Shaping an antibody interface on a Roadblock/LAMTOR2 domain

The target, a Roadblock/LAMTOR2 domain-containing protein: MRETLIDFNDRLKRGVERVPGAVGGSLVGLDGIEIASYDTGEIDTAVMDAELASALSSALRSSNGMGAGRVQELILTSDGMTAVARTIGSEFFVCVLLRGDYSLGLARIEALRMGKEFEDSLI

The starting antibody Fv: VH: QVQLQQSGPGLVKPSGTLSLTCAVSGASIEDYVIYSWVRQSPGRGLEWIGGIYGSGRANYSPSLKSRVTMSVDQPKNQFSLHLTSVTAADTAVYYCARSEGGFSYWGQGTLVTVSS VL: DIQLTQSPSSLSVSVGDRVTITCRASQAINKLLAWYQQKPGKAPKLLLYAVSRLASGVPSRFSGSGSGTDFTLTISSLQPEDFATYYCQHRNKYYFFGGGTKVEIK

The site brings together the target's N-terminal residues, a stretch from Gly29 to Ile35, a turn and strand from Gly89 to Phe92, and the tail ending at Ile123. The prefixes H: and L: mark the antibody's heavy and light chains, each numbered sequentially, and residues without a prefix belong to the target. All structures and changes in binding described here are computed, and none is measured. Each step modifies the running best, initially the starting Fv, and is compared with it.

Step 1 combines L:Arg53 to Lys with L:Asn92 to Tyr. The arginine rests against Ile33, and the asparagine grazes Thr4, Ser121 and Leu122. The variant is predicted to bind far more weakly and is set aside. It has no reliable placement on the target. Lysine may cover Ile33 less well, or tyrosine may crowd its neighbours, but the effects cannot be separated.

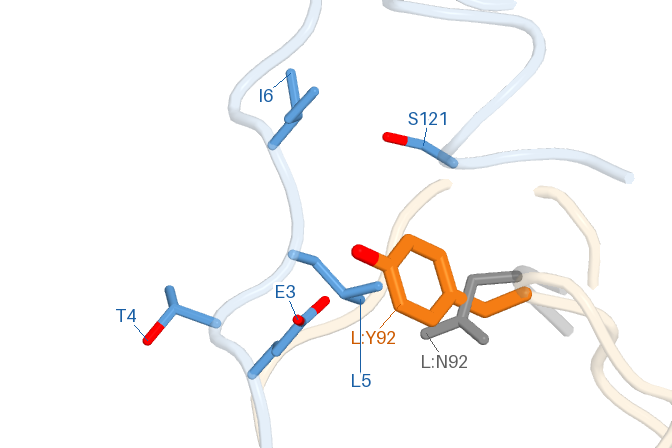
L:Asn92 to Tyr near Glu3, Thr4, Leu5, Ile6 and Ser121, with the old side chain in gray, the new one in orange and target residues in blue. Each close-up shows one of several predicted models, with close polar atoms joined by dashes; the discussion ignores those that don't recur across predictions.

Step 2 pairs H:Val33 to Lys with H:Asn59 to Phe. The valine lightly brushes Ser90, while the asparagine hydrogen-bonds to the backbone of Ile123. Predicted binding is much weaker, so neither replacement stays. The modelled arrangement is uncertain. Phenylalanine cannot make the asparagine's hydrogen bond, a plausible cost, though the added lysine could also be responsible.

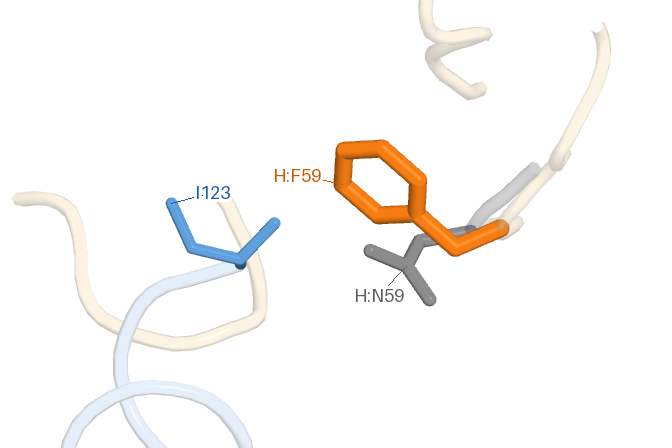
H:Asn59 to Phe beside Ile123, with the variant laid onto the earlier design's pose.

Step 3 changes H:Ser99 to Arg in CDR-H3, where the serine only just reaches Glu91. The variant is predicted to bind about as tightly as before, and the running best stands. The arginine forms a salt bridge with Glu91, and the backbone of H:Gly101 gains a hydrogen bond to the same residue. Pairing charges means stripping water from both, which may cancel the benefit.

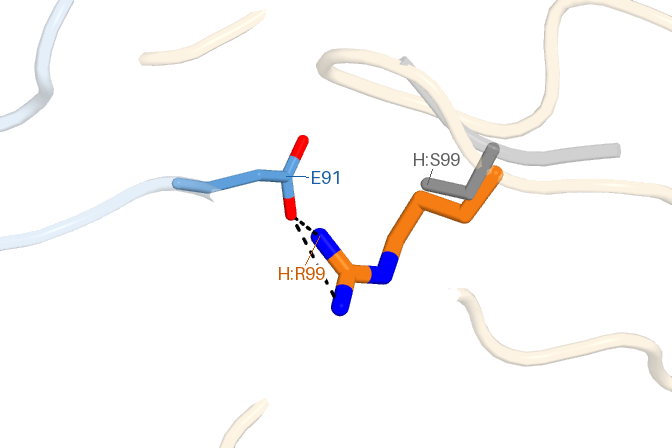
H:Ser99 to Arg next to Glu91.

Step 4 is L:Arg91 to Lys. This CDR-L3 arginine makes a salt bridge with Glu91 and a hydrogen bond to the backbone of Leu122. Lysine is predicted to weaken binding greatly and is dropped. No dependable pose emerges. The charge is preserved, so the likely issue is geometry: arginine's broad guanidinium group can serve separate partners more easily than lysine's compact amine.

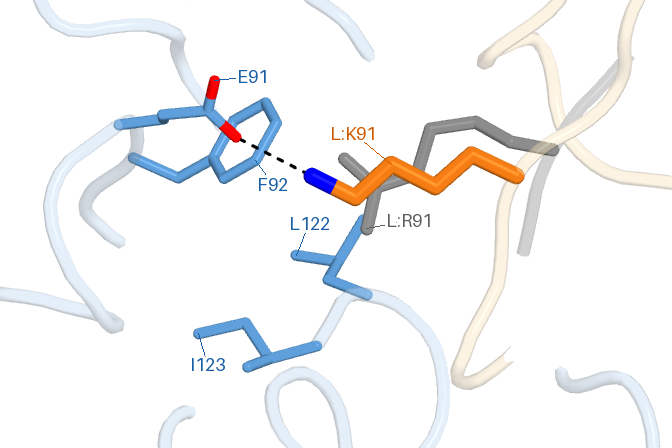
L:Arg91 to Lys among Glu91, Phe92, Leu122 and Ile123.

Step 5 changes L:Tyr49 to Phe, at a framework position in marginal contact with Asp31. This design is predicted to bind more weakly, and the tyrosine stays. The variant cannot be placed with confidence. Since only a hydroxyl is removed, a polar group facing the aspartate may matter more than the faint contact suggests.

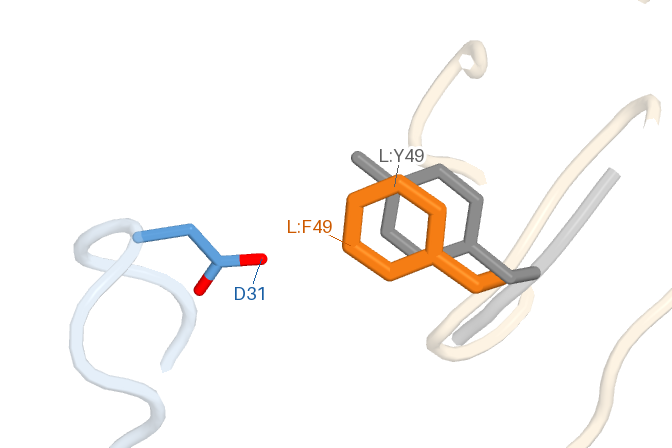
L:Tyr49 to Phe near Asp31.

Step 6 makes two replacements, H:Tyr32 to His and H:Arg57 to Gly. The tyrosine lies against Arg70, Gly89 and Ser90, with a backbone hydrogen bond to Ser90, and the arginine hydrogen-bonds to the backbone of Ile123. The pair is predicted to bind far more weakly and is discarded. Its position on the target is unresolved. Histidine offers a smaller ring and glycine no side chain, so either could loosen the heavy chain's hold.

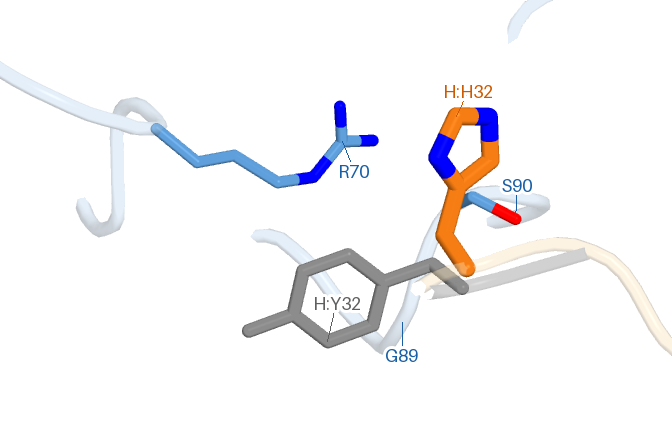
H:Tyr32 to His by Arg70, Gly89 and Ser90, with the variant superimposed on the earlier design's pose.

Step 7 is H:Tyr53 to Leu, in CDR-H2, where the ring leans on Ile123. The variant is predicted to bind far more tightly and becomes the running best. Leucine keeps that contact, H:Ile34 now meets Ile123 too, and both H:Ser99 and the backbone of H:Gly101 hydrogen-bond to Glu91. A smaller aliphatic side chain probably suits the isoleucine while letting neighbouring loops settle closer.

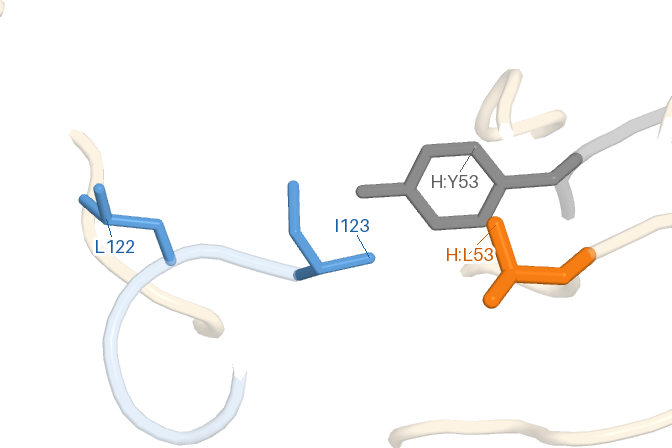
H:Tyr53 to Leu beside Leu122 and Ile123.

Step 8 combines L:Asn92 to Phe with L:Lys93 to Arg. The asparagine now touches Glu3, and the lysine shares a backbone-to-backbone hydrogen bond with Ser121. Much weaker binding is predicted, and both are left behind. The model offers no trustworthy complex. As in step 1, an aromatic ring replaces L:Asn92, which hints at poor tolerance of bulk, but both variants carry a second change.

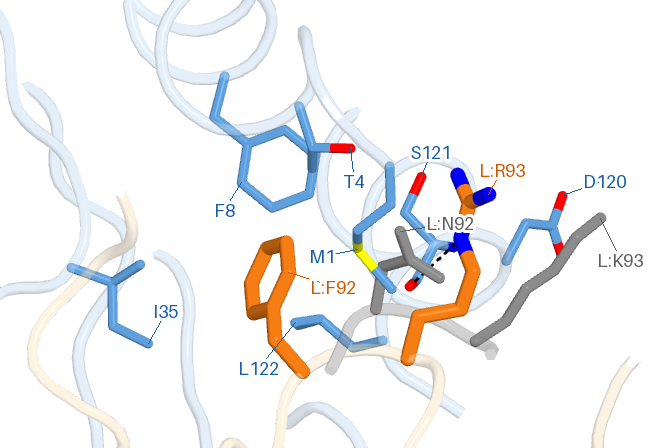
L:Asn92 to Phe and L:Lys93 to Arg, with Met1, Thr4, Phe8, Ile35 and Asp120 to Leu122.

Step 9 changes only L:Lys93 to Phe, again at the residue whose backbone pairs with Ser121. This variant is predicted to bind far more weakly, so lysine remains. Its pose is doubtful too. A backbone bond needs no particular side chain, so that contact alone does not explain the loss. Perhaps a slender, flexible side chain fits best beside the tail.

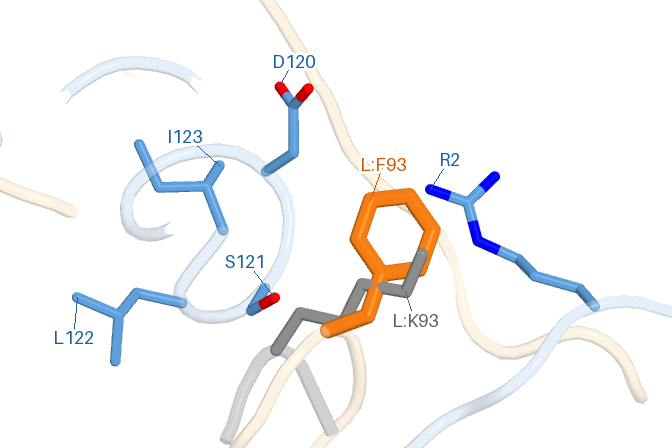
L:Lys93 to Phe near Arg2 and Asp120 to Ile123.

Step 10 joins H:Ser99 to Arg with H:Gly101 to Phe. Both old residues hydrogen-bond to Glu91, the glycine through its backbone. The design is predicted to bind more tightly, and both replacements are carried forward. The arginine forms a salt bridge with Glu91, and the phenylalanine lies across Leu30, Asp31 and Glu91. Elsewhere, H:Arg57 gains a salt bridge with Asp120 and L:Tyr49 closes against Asp31. The ring plausibly fills space that glycine leaves empty. The arginine alone made little difference in step 3, but on another background, so the credit remains shared.

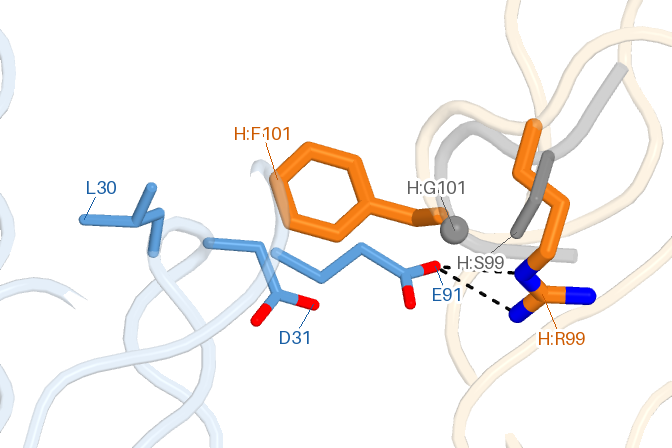
H:Gly101 to Phe and H:Ser99 to Arg, with Leu30, Asp31 and Glu91.

Step 11 couples H:Tyr32 to Met with L:Asn92 to Asp. The tyrosine covers Arg70, Gly89 and Ser90, while the asparagine here just skims Ser121 and Leu122. The prediction is for much weaker binding, and the running best is unchanged. Methionine keeps a backbone hydrogen bond to Ser90 but loses the ring's packing, while aspartate touches Leu5 and hydrogen-bonds to Ser121. The whole pose shifts, bringing H:Phe101 to Phe92 but breaking the bond from H:Asn59 to Ile123. Either the missing ring or an added negative charge near an acidic surface could be the cause.

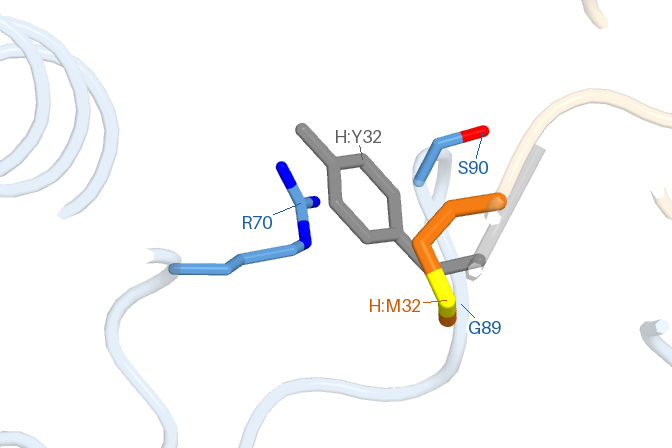
H:Tyr32 to Met beside Arg70, Gly89 and Ser90.

Step 12 is L:Lys31 to Asn, in CDR-L1, where lysine makes glancing contact with Ile33, Glu34 and Ile35. The variant is predicted to bind more weakly and is not kept. Asparagine hydrogen-bonds to the backbone of Glu34 and touches Ile35, but L:Asn30 loses Ile35 and H:Arg57 loses its bridge to Asp120. Those losses, or the removal of a positive charge near Glu34, may outweigh the local gains.

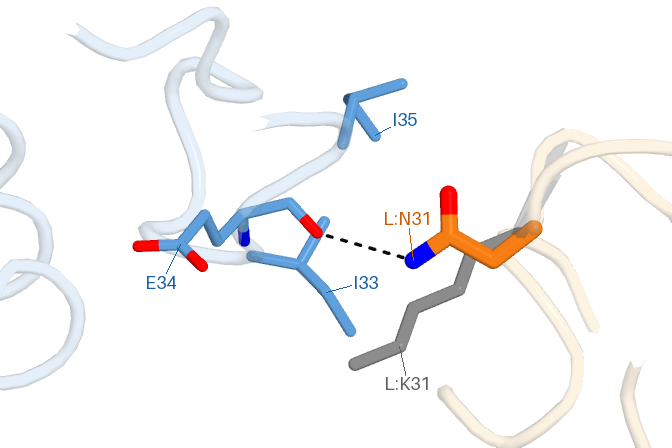
L:Lys31 to Asn along Ile33, Glu34 and Ile35.

Step 13 changes H:Arg57 to Ile. The arginine forms salt bridges with Glu119 and Asp120 and hydrogen-bonds to the backbone of Ile123. With isoleucine, the design is predicted to bind far more weakly, so arginine is retained. The new side chain makes no lasting contact with the target. This acidic tail appears to need a long, positive hydrogen-bond donor, which also fits the result with glycine in step 6.

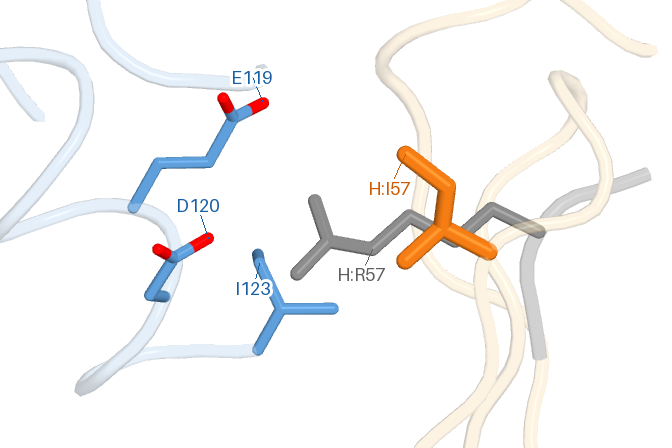
H:Arg57 to Ile near Glu119, Asp120 and Ile123.

Step 14 pairs H:Ile34 to Leu with H:Phe103 to Ala. The isoleucine rests on Ile123, and the phenylalanine has no persistent target contact. This variant is predicted to bind more tightly and takes over as the running best. Leucine only grazes Ser90 and Glu91, and alanine stays clear of the target. H:Phe101, however, leaves Leu30 and gains Gly29, Ile35 and Phe92, while the contacts of H:Arg57 with Asp120 and L:Asn30 with Ile35 lapse. Repacking within the antibody may seat the ring better, though neither replacement is tested alone.

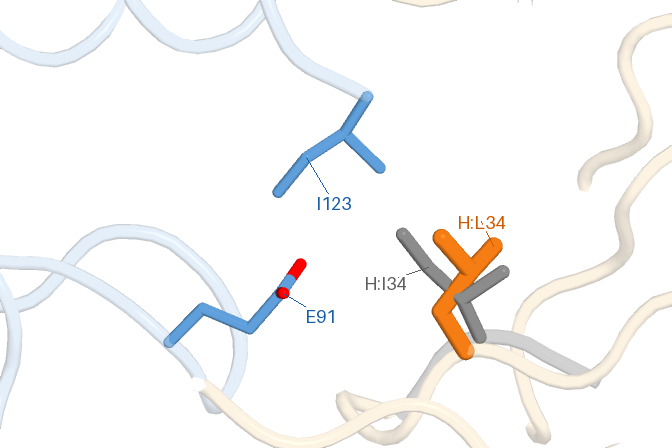
H:Ile34 to Leu, with Glu91 and Ile123.

Step 15 is L:Tyr49 to Met. The tyrosine now both presses against Asp31 and hydrogen-bonds to it. Predicted binding becomes much weaker, and the replacement is rejected. Methionine loses steady contact, and a new salt bridge from L:Arg53 to Asp31 evidently does not compensate. Together with step 5, this suggests that the aspartate favors a hydroxyl held in place by a rigid ring.

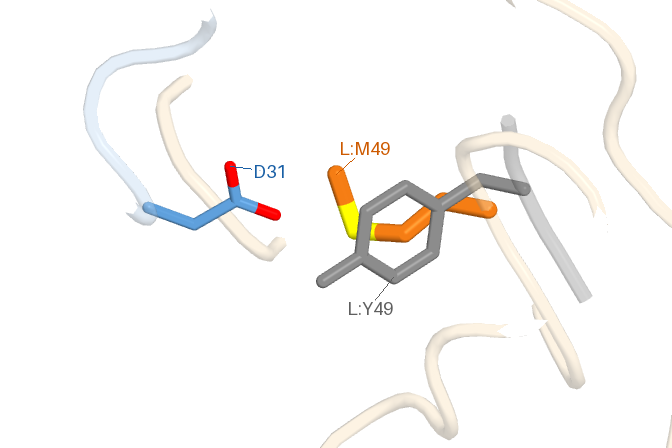
L:Tyr49 to Met near Asp31.

Step 16 changes H:Phe101 to Ser. The ring sits against Gly29, Asp31, Ile35, Glu91 and Phe92. The serine variant is predicted to bind far more weakly and is set aside. Serine scarcely reaches Leu30, Asp31 and Glu91, and H:Tyr32 loses its backbone bond with Ser90. A small polar side chain probably leaves this partly hydrophobic patch uncovered.

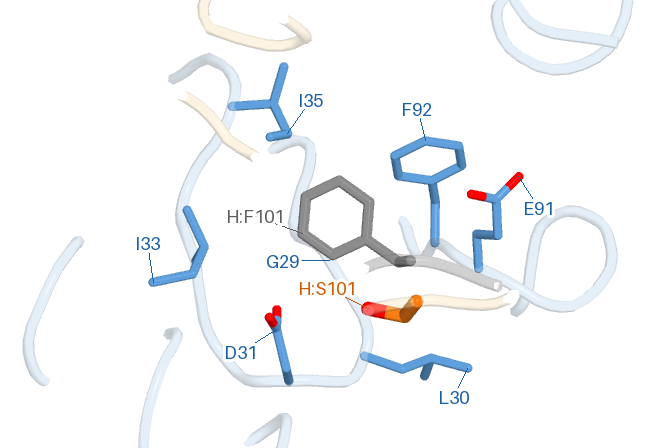
H:Phe101 to Ser, with Gly29 to Asp31, Ile33, Ile35, Glu91 and Phe92.

Step 17 changes H:Phe101 to Tyr, starting from the same ring contacts. This design is predicted to bind much more weakly, so phenylalanine stays. Tyrosine still meets Gly29, Asp31, Glu91 and Phe92, but no longer Ile35. So small a change in contacts hardly explains the size of the loss. The hydroxyl may lack room or a hydrogen-bonding partner.

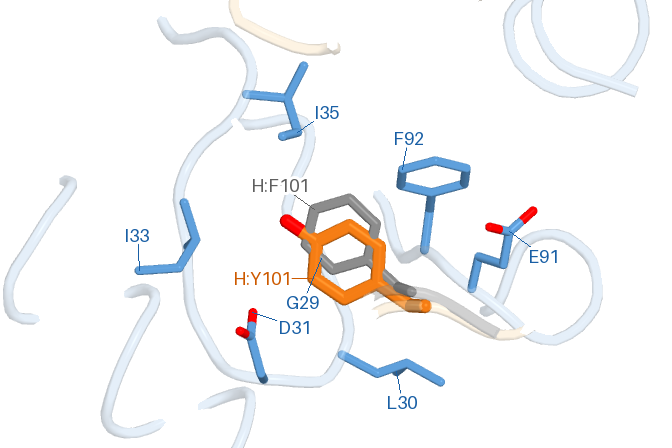
H:Phe101 to Tyr, with Gly29 to Asp31, Ile33, Ile35, Glu91 and Phe92.

The best design overall comes from step 14 and carries H:Ile34 to Leu, H:Tyr53 to Leu, H:Ser99 to Arg, H:Gly101 to Phe and H:Phe103 to Ala, with the light chain unchanged. Its interface is modelled with confidence, and it is predicted to bind far more tightly than the starting Fv.

Its sequence: VH: QVQLQQSGPGLVKPSGTLSLTCAVSGASIEDYVLYSWVRQSPGRGLEWIGGILGSGRANYSPSLKSRVTMSVDQPKNQFSLHLTSVTAADTAVYYCARREFGASYWGQGTLVTVSS VL: DIQLTQSPSSLSVSVGDRVTITCRASQAINKLLAWYQQKPGKAPKLLLYAVSRLASGVPSRFSGSGSGTDFTLTISSLQPEDFATYYCQHRNKYYFFGGGTKVEIK

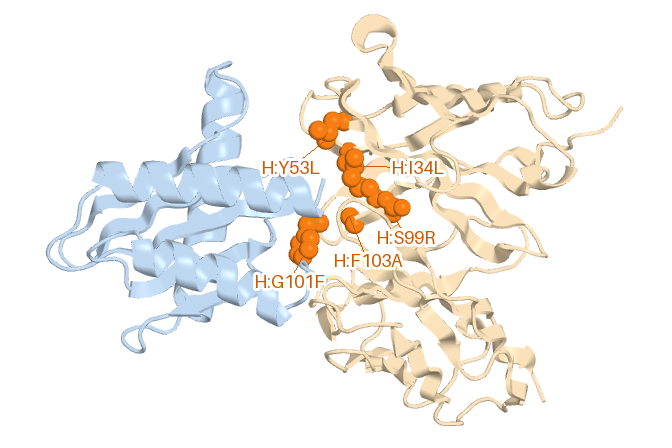
The whole final complex, with the target in pale blue, the binder in pale orange and side chains that differ from the start as orange spheres.

On this target, the predictions favor closely fitted nonpolar side chains at two places: phenylalanine at H:101, against Gly29, Ile35 and Phe92, and leucine at H:53, against Ile123. The acidic residues call for particular partners: H:Arg57 for Glu119, L:Arg91 for Glu91 and L:Tyr49 for Asp31. Both arginines also hydrogen-bond to the backbone of the tail. Lysine is preferred at L:31, by Glu34, and at L:93, by Ser121. H:Tyr32 over the Gly89 turn, H:Asn59 at Ile123 and L:Asn92 at Glu3 also seem worth keeping, although each is changed only alongside another residue.

The predictions argue against shrinking H:Phe101 or adding a hydroxyl to it, removing the hydroxyl of L:Tyr49, putting a hydrophobic residue at H:57 or an aromatic one at L:93, and treating lysine as equivalent to L:Arg91. An extra salt bridge or hydrogen bond is no guarantee of tighter predicted binding, and each replacement has to be judged by what happens across the whole interface.